# Changes to a nanobody against an FkbM family methyltransferase

The target was a bacterial FkbM family methyltransferase.

Target sequence: MEVTSIDEFLQGKEVTFIKMDIEGAELEALKGAENTIKRYKPKLAICTYHKPMDIVNIPIYLKSIVPEYNIYLRHYSYGPLDTVCYAVYE

Starting nanobody, numbered sequentially along the chain: QVQLVESVGGLVQPGDSLRLSCAASGPDFSRYSMAWFRQVPGKEREFVSHISRGGSPLYADSVEGRFTISRDSAKRTVYLQMNTLAPEDTAAYYCAAILLERVGGRYSDPEYSWGQGTLVTVSS

Structure prediction before any mutation:
């Protein structure tokens, strides 16, 4: 059983918020949601700590597909917690 | 392909400022976003700042408000202005050029090119 992408699953339905904490699949999942994100520019909260360089790669990708996103990083200091990338369209 | 050379770092006192530069040679500078990372011996390389192709900056929260990244296309150079330096800012600083291209209708993984690193020491 296979779900290939958010774009295929949603088929153009509106989304206002996406949160991802999926154990290193975040960047690939974002790529599979590219059309949904471009169209609806949902608020995003994406974990960036599961893979080396996601803290840079995820913001770079998001800015490339929606240049209007305001992006910021938030580090949470709850034990081994890491950084979340937030993207907000104004 | 792109080659990066950081300026000489330095030894400074707490509260001082220091400006690093990173000169790029090779293919078209405008294709790259640019970043600064730093590394303390025995620790993993830590993100410091990024500047997009269009000049939009992004900062790690540990340096936001104190550090400023900028780029100069004519000089093919990225800068890191470091103000209010503290001993915890002591590290080897690395410049990176990051290429993100669209292939077959989708973005590939970013490709990184790294400088040799330059040491910044903030004495206690």
């Amino acid at each position: 059983m296979e779900v290939t992408s958010i774009d295929e699953f949603l088929q153009g339905k509106e989304v206002t918020f996406i949160k991802m904490d999926i154990e290193g699949a975040e960047l690939e999942a974002l790529k599979g949601a590219e059309n949904t994100i471009k169209r609806y520019k949902p608020k995003l909260a994406i974990c960036t700590y599961h893979k080396p360089m996601d803290i840079v790669n995820i913001p770079i990708y998001l800015k490339s597909i929606v240049p209007e996103y305001n992006i910021y990083l938030r580090h949470y200091s709850y034990g081994p917690l890491d950084t979340v990338c937030y993207a907000v369209y104004e | 392909q792109v080659q990066l050379v950081e300026s000489v770092g330095g030894l400074v006192q707490p509260g001082d400022s220091l400006r690093l530069s990173c000169a790029a040679s090779g293919p078209d500078f405008s294709r790259y976003s640019m970043a600064w990372f730093r590394q303390v011996p025995g620790k993993e390389r830590e993100f410091v700042s990024h500047i997009s192709r269009g000049g939009s900056p992004l900062y790690a929260d540990s340096v936001e408000g104190r550090f400023t990244i900028s780029r100069d296309s004519a000089k093919r150079t990225v800068y890191l202005q470091m103000n209010t330096l503290a001993p915890e800012d002591t590290a080897a600083y690395y410049c990176a050029a990051i290429l993100l291209e669209r292939v077959g209708g989708r973005y590939s993984d970013p490709e990184y090119s790294w400088g040799q690193g330059t040491l910044v020491t903030v004495s206690s």

All structures, and all judgments of whether a change helped, harmed or preserved binding, were computed rather than measured.

## Variant 1: p.Arg102Ile, p.Tyr107Phe, p.Tyr112Ala

In the nanobody's CDR3 loop, Arg102 formed a salt bridge with target Glu34, near Lys38. Tyr107 lay against target Tyr61, Ser64 and Ile65, while Tyr112 touched target Met53 and hydrogen-bonded to Asn57.

By the model, the variant was far less likely to bind, so the starting design remained the current lead. It could not be placed reliably, but losing both a salt bridge and a hydrogen-bonding ring was a plausible cause.

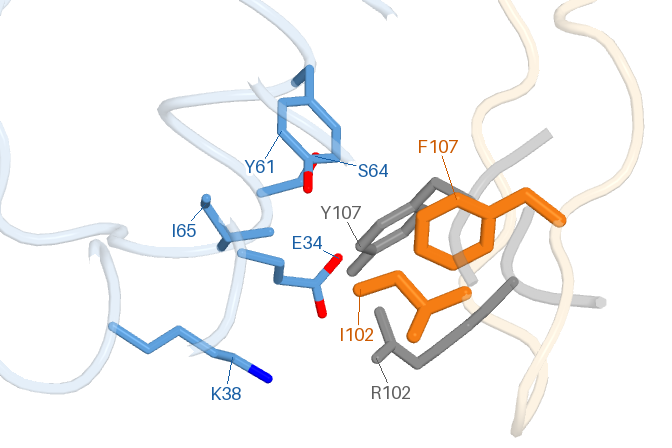
Changes p.Tyr107Phe and p.Arg102Ile overlaid on the earlier pose, with old side chains gray, new ones orange, and target Glu34, Lys38, Tyr61, Ser64 and Ile65 blue. Only one of the repeated predictions is pictured each time, with dashes for its possible hydrogen bonds; the text goes by what most predictions agree on, which may be fewer bonds.

## Variant 2: p.Arg102Ser, p.Asp109Gly, p.Tyr112Met

Arg102 and Tyr112 changed again, now with CDR3 Asp109, which paired with target Lys31 beside the like-charged Glu28. The combination was predicted to impair binding severely and was discarded. No dependable structure emerged, though removing both CDR3 salt bridges may have unmoored the loop.

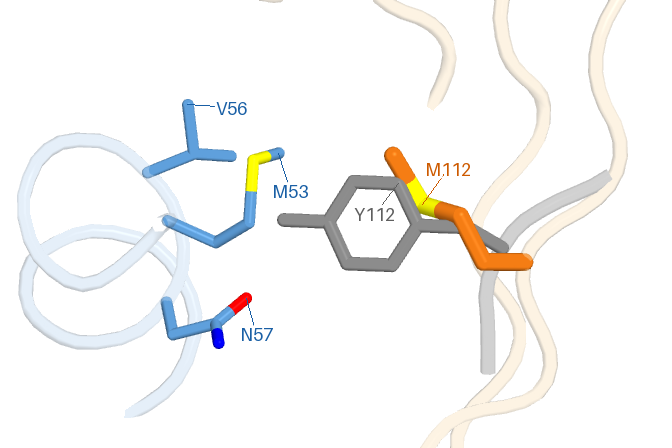
Change p.Tyr112Met overlaid on the earlier pose, near target Met53, Val56 and Asn57.

## Variant 3: p.Leu58His, p.Ile98Asp

CDR2 Leu58 nestled among target Pro59, Ile71, Tyr72 and Leu73, and CDR3 Ile98 touched target Ile60. Their polar replacements were predicted to destabilize the complex greatly and were dropped. The new contacts were uncertain, but burying aspartate against isoleucine would probably cost hydration without supplying a partner charge.

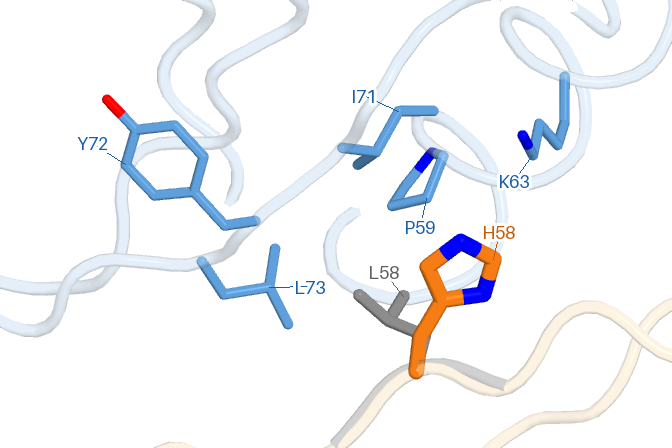
Change p.Leu58His overlaid on the earlier pose, near target Pro59, Ile71 and Leu73.

## Variant 4: p.Ser56Phe, p.Tyr112His

CDR2 Ser56 only grazed target Lys63, whereas Tyr112 engaged target Met53 and Asn57. The pair was predicted to be roughly neutral, and the current lead stood.

Phe56 found no consistent partner. His112 kept both tyrosine interactions, suggesting that another hydrogen-bonding ring could serve. Elsewhere, nanobody Ser33 and Pro110 reached target Ile60 and Leu27, respectively.

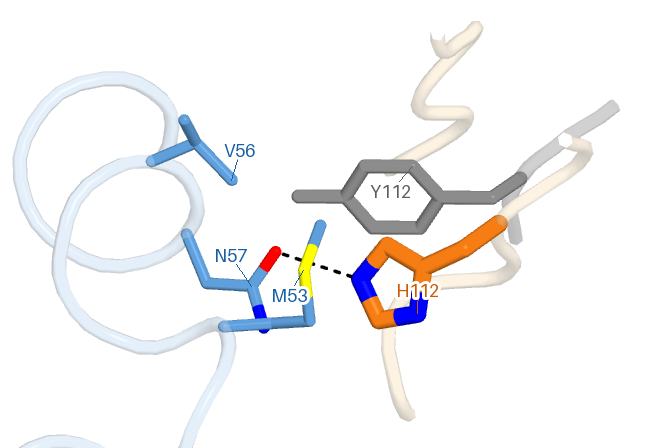
Change p.Tyr112His beside target Met53, Val56 and Asn57.

## Variant 5: p.Ile98Pro, p.Leu100Phe, p.Ser108Arg

Within CDR3, Ile98 and Leu100 both rested against target Ile60, and Ser108 brushed target Lys31. Predicted to be strongly deleterious, these changes were abandoned. No binding arrangement was convincing; proline may have distorted the loop, or arginine repelled the lysine.

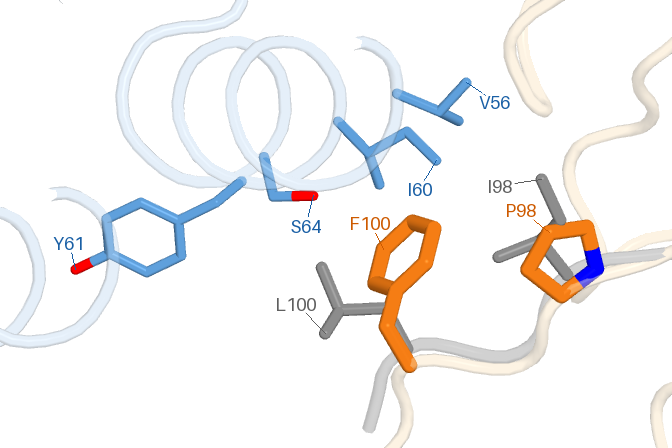
Changes p.Leu100Phe and p.Ile98Pro overlaid on the earlier pose, near target Ile60 and Tyr61.

## Variant 6: p.Ser56Tyr, p.Leu58Phe, p.Tyr107Ile

Rings replaced Ser56, near target Lys63, and Leu58, against target Pro59 and Leu73. Tyr107 gave up its ring beside target Tyr61. The variant was predicted to bind far more weakly and was set aside. Its placement was unreliable, but reshaping two contact patches at once may have spoiled the fit.

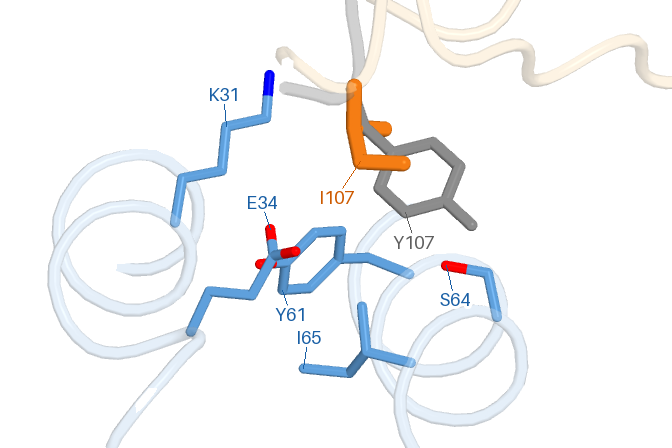
Change p.Tyr107Ile with target Lys31, Tyr61, Ser64 and Ile65.

## Variant 7: p.Asp109Trp, p.Tyr112Phe

Asp109 supplied the charge facing target Lys31, and Tyr112 the hydrogen bond to target Asn57. The model made binding much less likely, leaving the current lead unchanged. The geometry was unresolved, but neither new side chain could reproduce those polar interactions, a possible explanation.

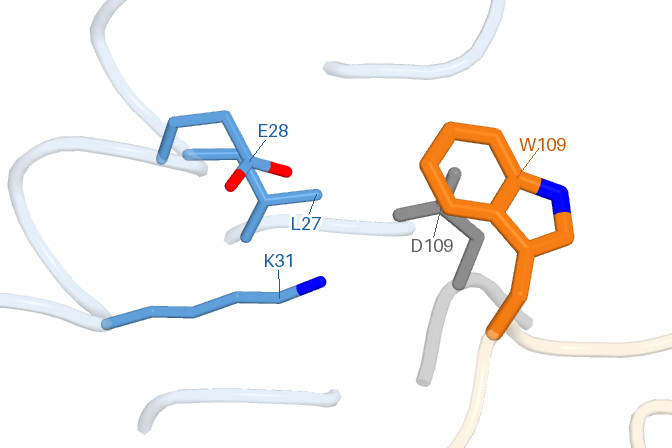
Change p.Asp109Trp overlaid on the earlier pose, near target Leu27, Glu28 and Lys31.

## Variant 8: p.His50Ile, p.Ser56Asp

In CDR2, His50 leaned on target Ile60, and Ser56 scarcely reached target Lys63. These changes were predicted to improve binding, and the variant became the current lead.

Ile50 kept the Ile60 contact, Asp56 formed a salt bridge with Lys63, and nanobody Tyr112 additionally met target Val56. Either the better hydrophobic match or the new charge pair could have helped, since neither was tested alone.

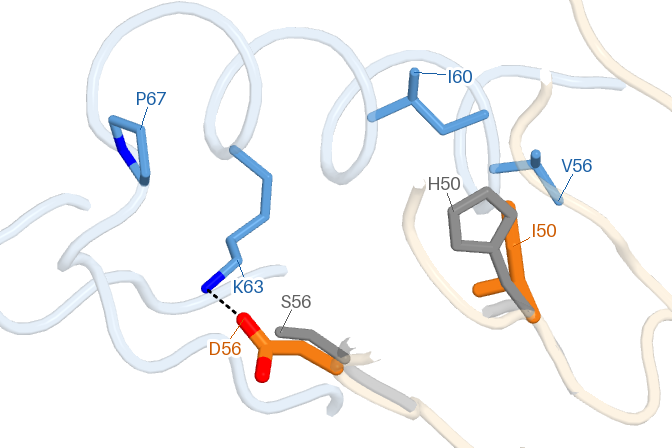
Changes p.His50Ile and p.Ser56Asp beside target Val56, Ile60 and Lys63.

## Variant 9: p.Leu58Phe, p.Leu100Asn, p.Arg106Lys

In the current lead, Leu58 contacted target Pro59, Ile71 and Leu73, and Leu100 covered target Ile60 and Tyr61. CDR3 Arg106 skimmed target Lys31. Weaker binding was predicted, so the changes were not kept.

Phe58 retained Ile71 but traded Pro59 and Leu73 for target Lys63. Asn100 made only glancing contacts, and Lys106 no lasting ones. Reduced hydrophobic packing was a likely cause.

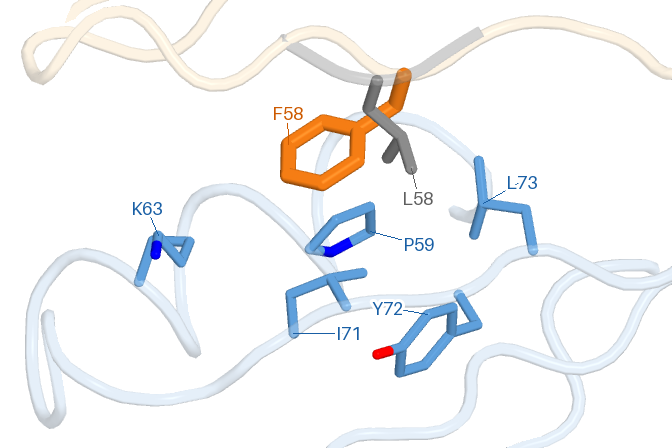
Change p.Leu58Phe among target Pro59, Lys63, Ile71 and Leu73.

## Variant 10: p.Asp56Ser, p.Leu100Trp, p.Tyr107Leu

Asp56 paired with target Lys63, and Leu100 touched target Ile60 and Tyr61. Tyr107 spanned target Tyr61, Ser64 and Ile65, with a backbone hydrogen bond to Lys31. The changes were predicted to destabilize the complex and were rejected.

Trp100 added target Leu27 and Asn57, but Leu107 kept only Tyr61, and the salt bridges from nanobody positions 56 and 109 disappeared. The losses apparently outweighed the gains, which included a bridge between nanobody Glu64 and target Arg74.

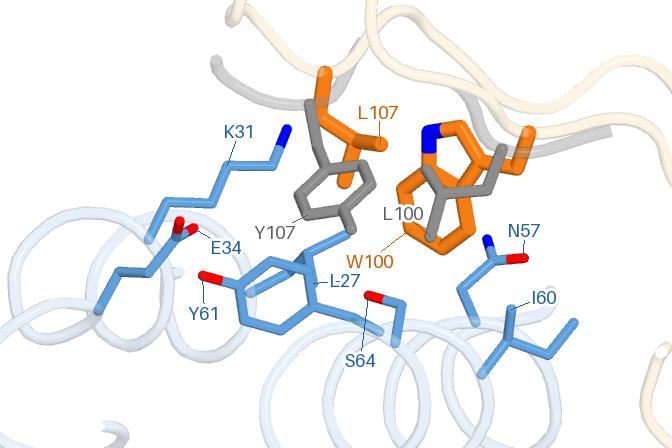
Changes p.Leu100Trp and p.Tyr107Leu with target Leu27, Lys31, Asn57 and Tyr61.

## Variant 11: p.Leu100Phe, p.Arg102Phe, p.Tyr112Leu

Leu100 sat against target Ile60 and Tyr61, while Arg102 and Tyr112 made polar links to target Glu34 and Asn57. This nonpolar set was predicted to be highly deleterious and went no further. Without a trustworthy structure, the loss of those links remained only a possible cause.

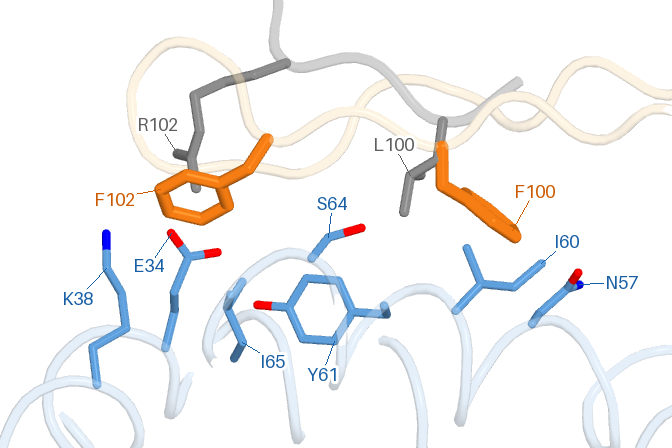
Changes p.Leu100Phe and p.Arg102Phe overlaid on the earlier pose, near target Glu34, Ile60 and Tyr61.

## Variant 12: p.Leu58Phe, p.Leu100Tyr

Two leucines became aromatic: Leu58, facing target Pro59, Ile71 and Leu73, and Leu100, facing target Ile60 and Tyr61. By the model, this variant was less likely to bind, and the current lead held.

Tyr100 preserved both contacts, and nanobody Tyr107 gained a hydrogen bond to target Ser64. Phe58 again exchanged Pro59 and Leu73 for target Lys63, suggesting that a flat ring suited this patch less well than branched leucine.

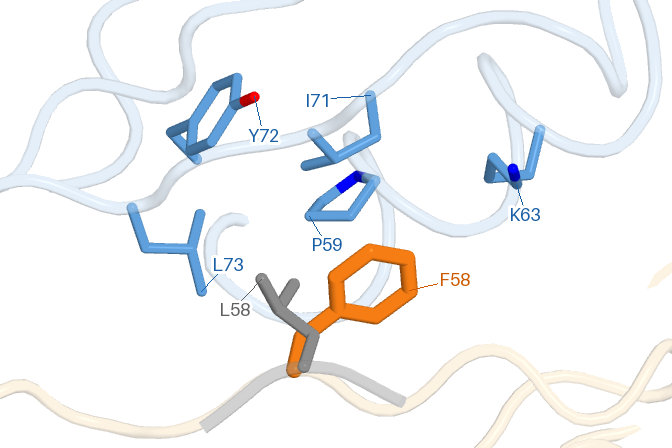
Change p.Leu58Phe beside target Pro59, Lys63, Ile71 and Leu73.

## Variant 13: p.Asp56Glu, p.Asp109Tyr, p.Tyr112Gly

The two aspartates paired with target Lys63 and Lys31, and Tyr112 covered target Met53, Val56 and Asn57. A large predicted impairment of binding ruled the variant out. Its contacts could not be assigned. Glutamate preserved the charge at 56, making the CDR3 changes likelier causes.

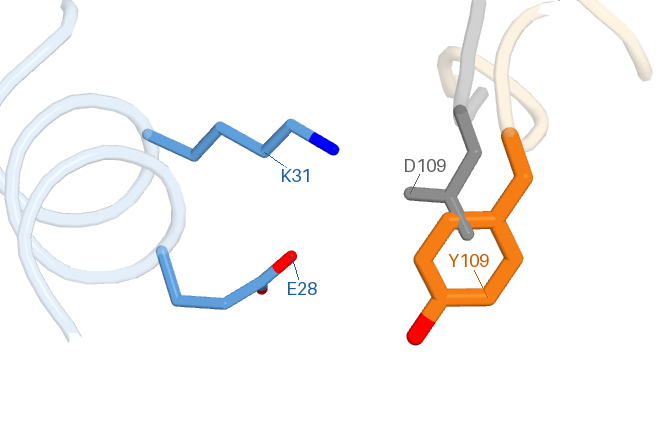
Change p.Asp109Tyr overlaid on the earlier pose, near target Glu28 and Lys31.

## Variant 14: p.Leu100Phe, p.Arg102Gly, p.Asp109Tyr

Leu100 adjoined target Ile60 and Tyr61, while Arg102 and Asp109 bridged to target Glu34 and Lys31. The complex was predicted to be greatly destabilized, and nothing was carried forward. As in variant 2, the structure was uncertain, and removing both charge pairs may have been responsible.

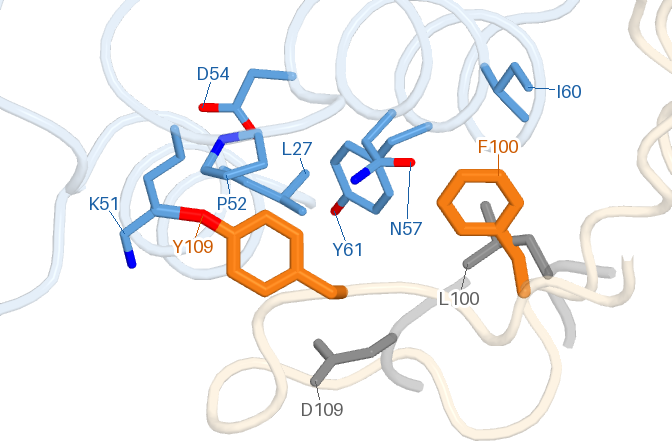
Changes p.Asp109Tyr and p.Leu100Phe with target Leu27, Asn57, Ile60 and Tyr61.

## Variant 15: p.Pro110Leu, p.Tyr112Asn

CDR3 Pro110 and Tyr112 converged on target Asn57. Their replacement was predicted to weaken binding sharply and was not adopted. No reliable complex emerged, perhaps because the loop lost both proline's rigidity and tyrosine's broad surface.

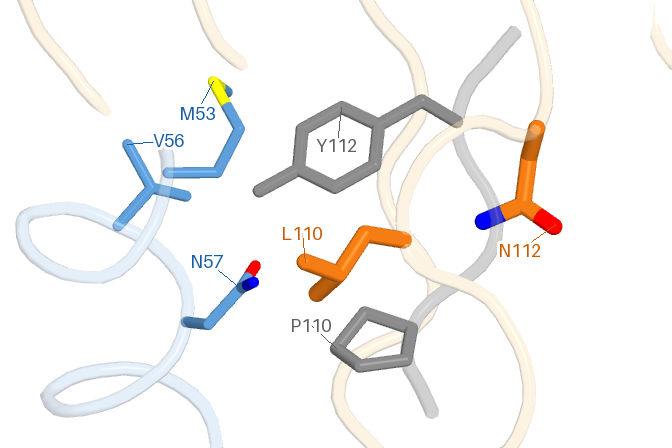
Changes p.Tyr112Asn and p.Pro110Leu overlaid on the earlier pose, near target Met53, Val56 and Asn57.

## Variant 16: p.Ile50Val, p.Asp56Ala, p.Glu101Arg

Ile50 touched target Ile60, Asp56 paired with target Lys63, and CDR3 Glu101 had no stable target partner. The variant was predicted to bind more tightly and became the current lead.

Val50 shifted to target Val56, which Tyr112 no longer contacted. Ala56 gave up the salt bridge, and Arg101 made no persistent contact. Nanobody Ser108 gained a backbone hydrogen bond to target Lys31, and Pro110 reached target Ile60. The Lys63 bridge thus appeared dispensable. CDR3 may have settled more favorably, but the changed residues' own contacts did not explain the gain.

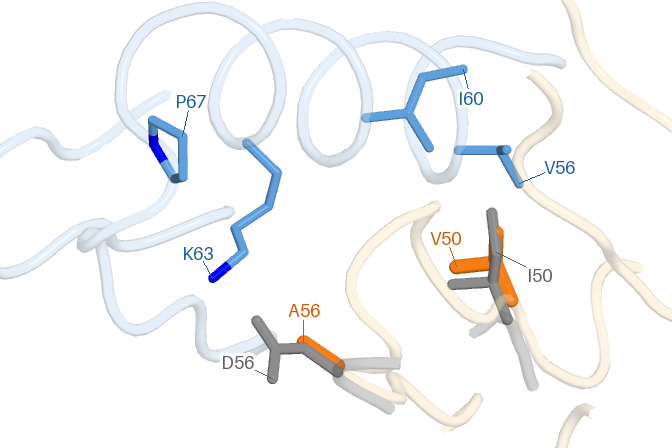
Changes p.Ile50Val and p.Asp56Ala beside target Val56, Ile60 and Lys63.

## Variant 17: p.Ser33Phe, p.Arg106Lys, p.Asp109Ala

CDR1 Ser33 lightly touched target Ile60, Arg106 grazed target Lys31 and Gly32, and Asp109 paired with Lys31. The set was predicted to be deleterious and was dropped.

Phe33 lay against target Ile60 and Lys63, but Lys106 had no regular partner. Target Lys31 lost both its salt bridge and its bond to nanobody Ser108, which probably outweighed the added packing.

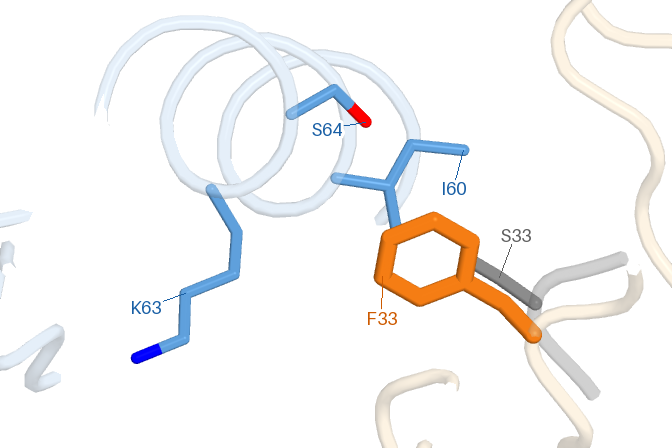
Change p.Ser33Phe beside target Ile60, Lys63 and Ser64.

## Variant 18: p.Tyr59Val, p.Leu100Ile

CDR2 Tyr59 made marginal contact with target Leu73, and Leu100 now rested on target Tyr61. The changes were predicted to impair binding and were not retained.

Val59 still brushed Leu73, Ile100 touched both target Ile60 and Tyr61, and nanobody Tyr107 reached target Glu34. These contacts did not account for the decline.

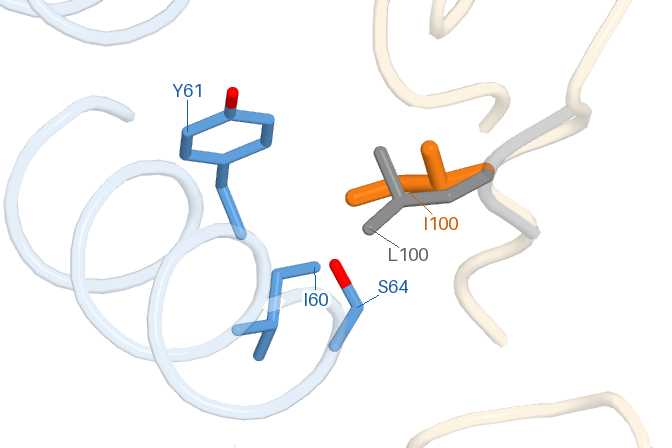
Change p.Leu100Ile beside target Ile60, Tyr61 and Ser64.

## The resulting design: p.His50Val, p.Ser56Ala, p.Glu101Arg

Variant 16 was the best overall. By the model, it was far more likely to bind than the starting nanobody, although its interface was predicted with only moderate confidence.

Final sequence: QVQLVESVGGLVQPGDSLRLSCAASGPDFSRYSMAWFRQVPGKEREFVSVISRGGAPLYADSVEGRFTISRDSAKRTVYLQMNTLAPEDTAAYYCAAILLRRVGGRYSDPEYSWGQGTLVTVSS

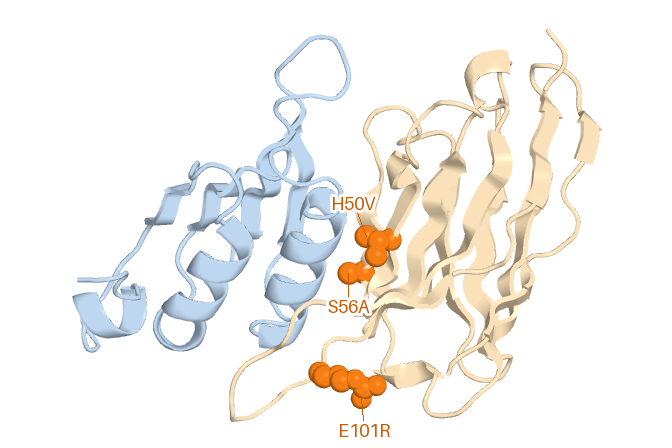
The whole final complex, with the target pale blue, the nanobody pale orange, and side chains differing from the start as orange spheres.

## What the predictions favored

The predictions favored a hydrophobic center. Framework Phe37, Phe47 and Trp114 together covered target Met53, Ile55 and Val56. Aliphatic Leu58 fitted against target Pro59, Ile71 and Leu73, while Ile98 and Leu100 met target Ile60 and Tyr61. Both gains included a branched nonpolar residue at nanobody position 50, with aspartate or alanine at 56. The contribution of Arg101 was never isolated.

Around this center, the favored designs kept positive Arg102 opposite target Glu34, negative Asp109 opposite target Lys31, and aromatic Tyr107 across target Tyr61, Ser64 and Ile65. Target Asn57 was served by Pro110 and a hydrogen-bonding ring at 112, either tyrosine or, in one variant, histidine.

The predictions disfavored combinations that removed the CDR3 salt bridges or that ring, put phenylalanine at 58, or placed polar residues at 58, 98 or 100. Aromatic residues at 100 also appeared only in poorer variants. Because every variant carried several changes, these preferences at individual positions remained inferences.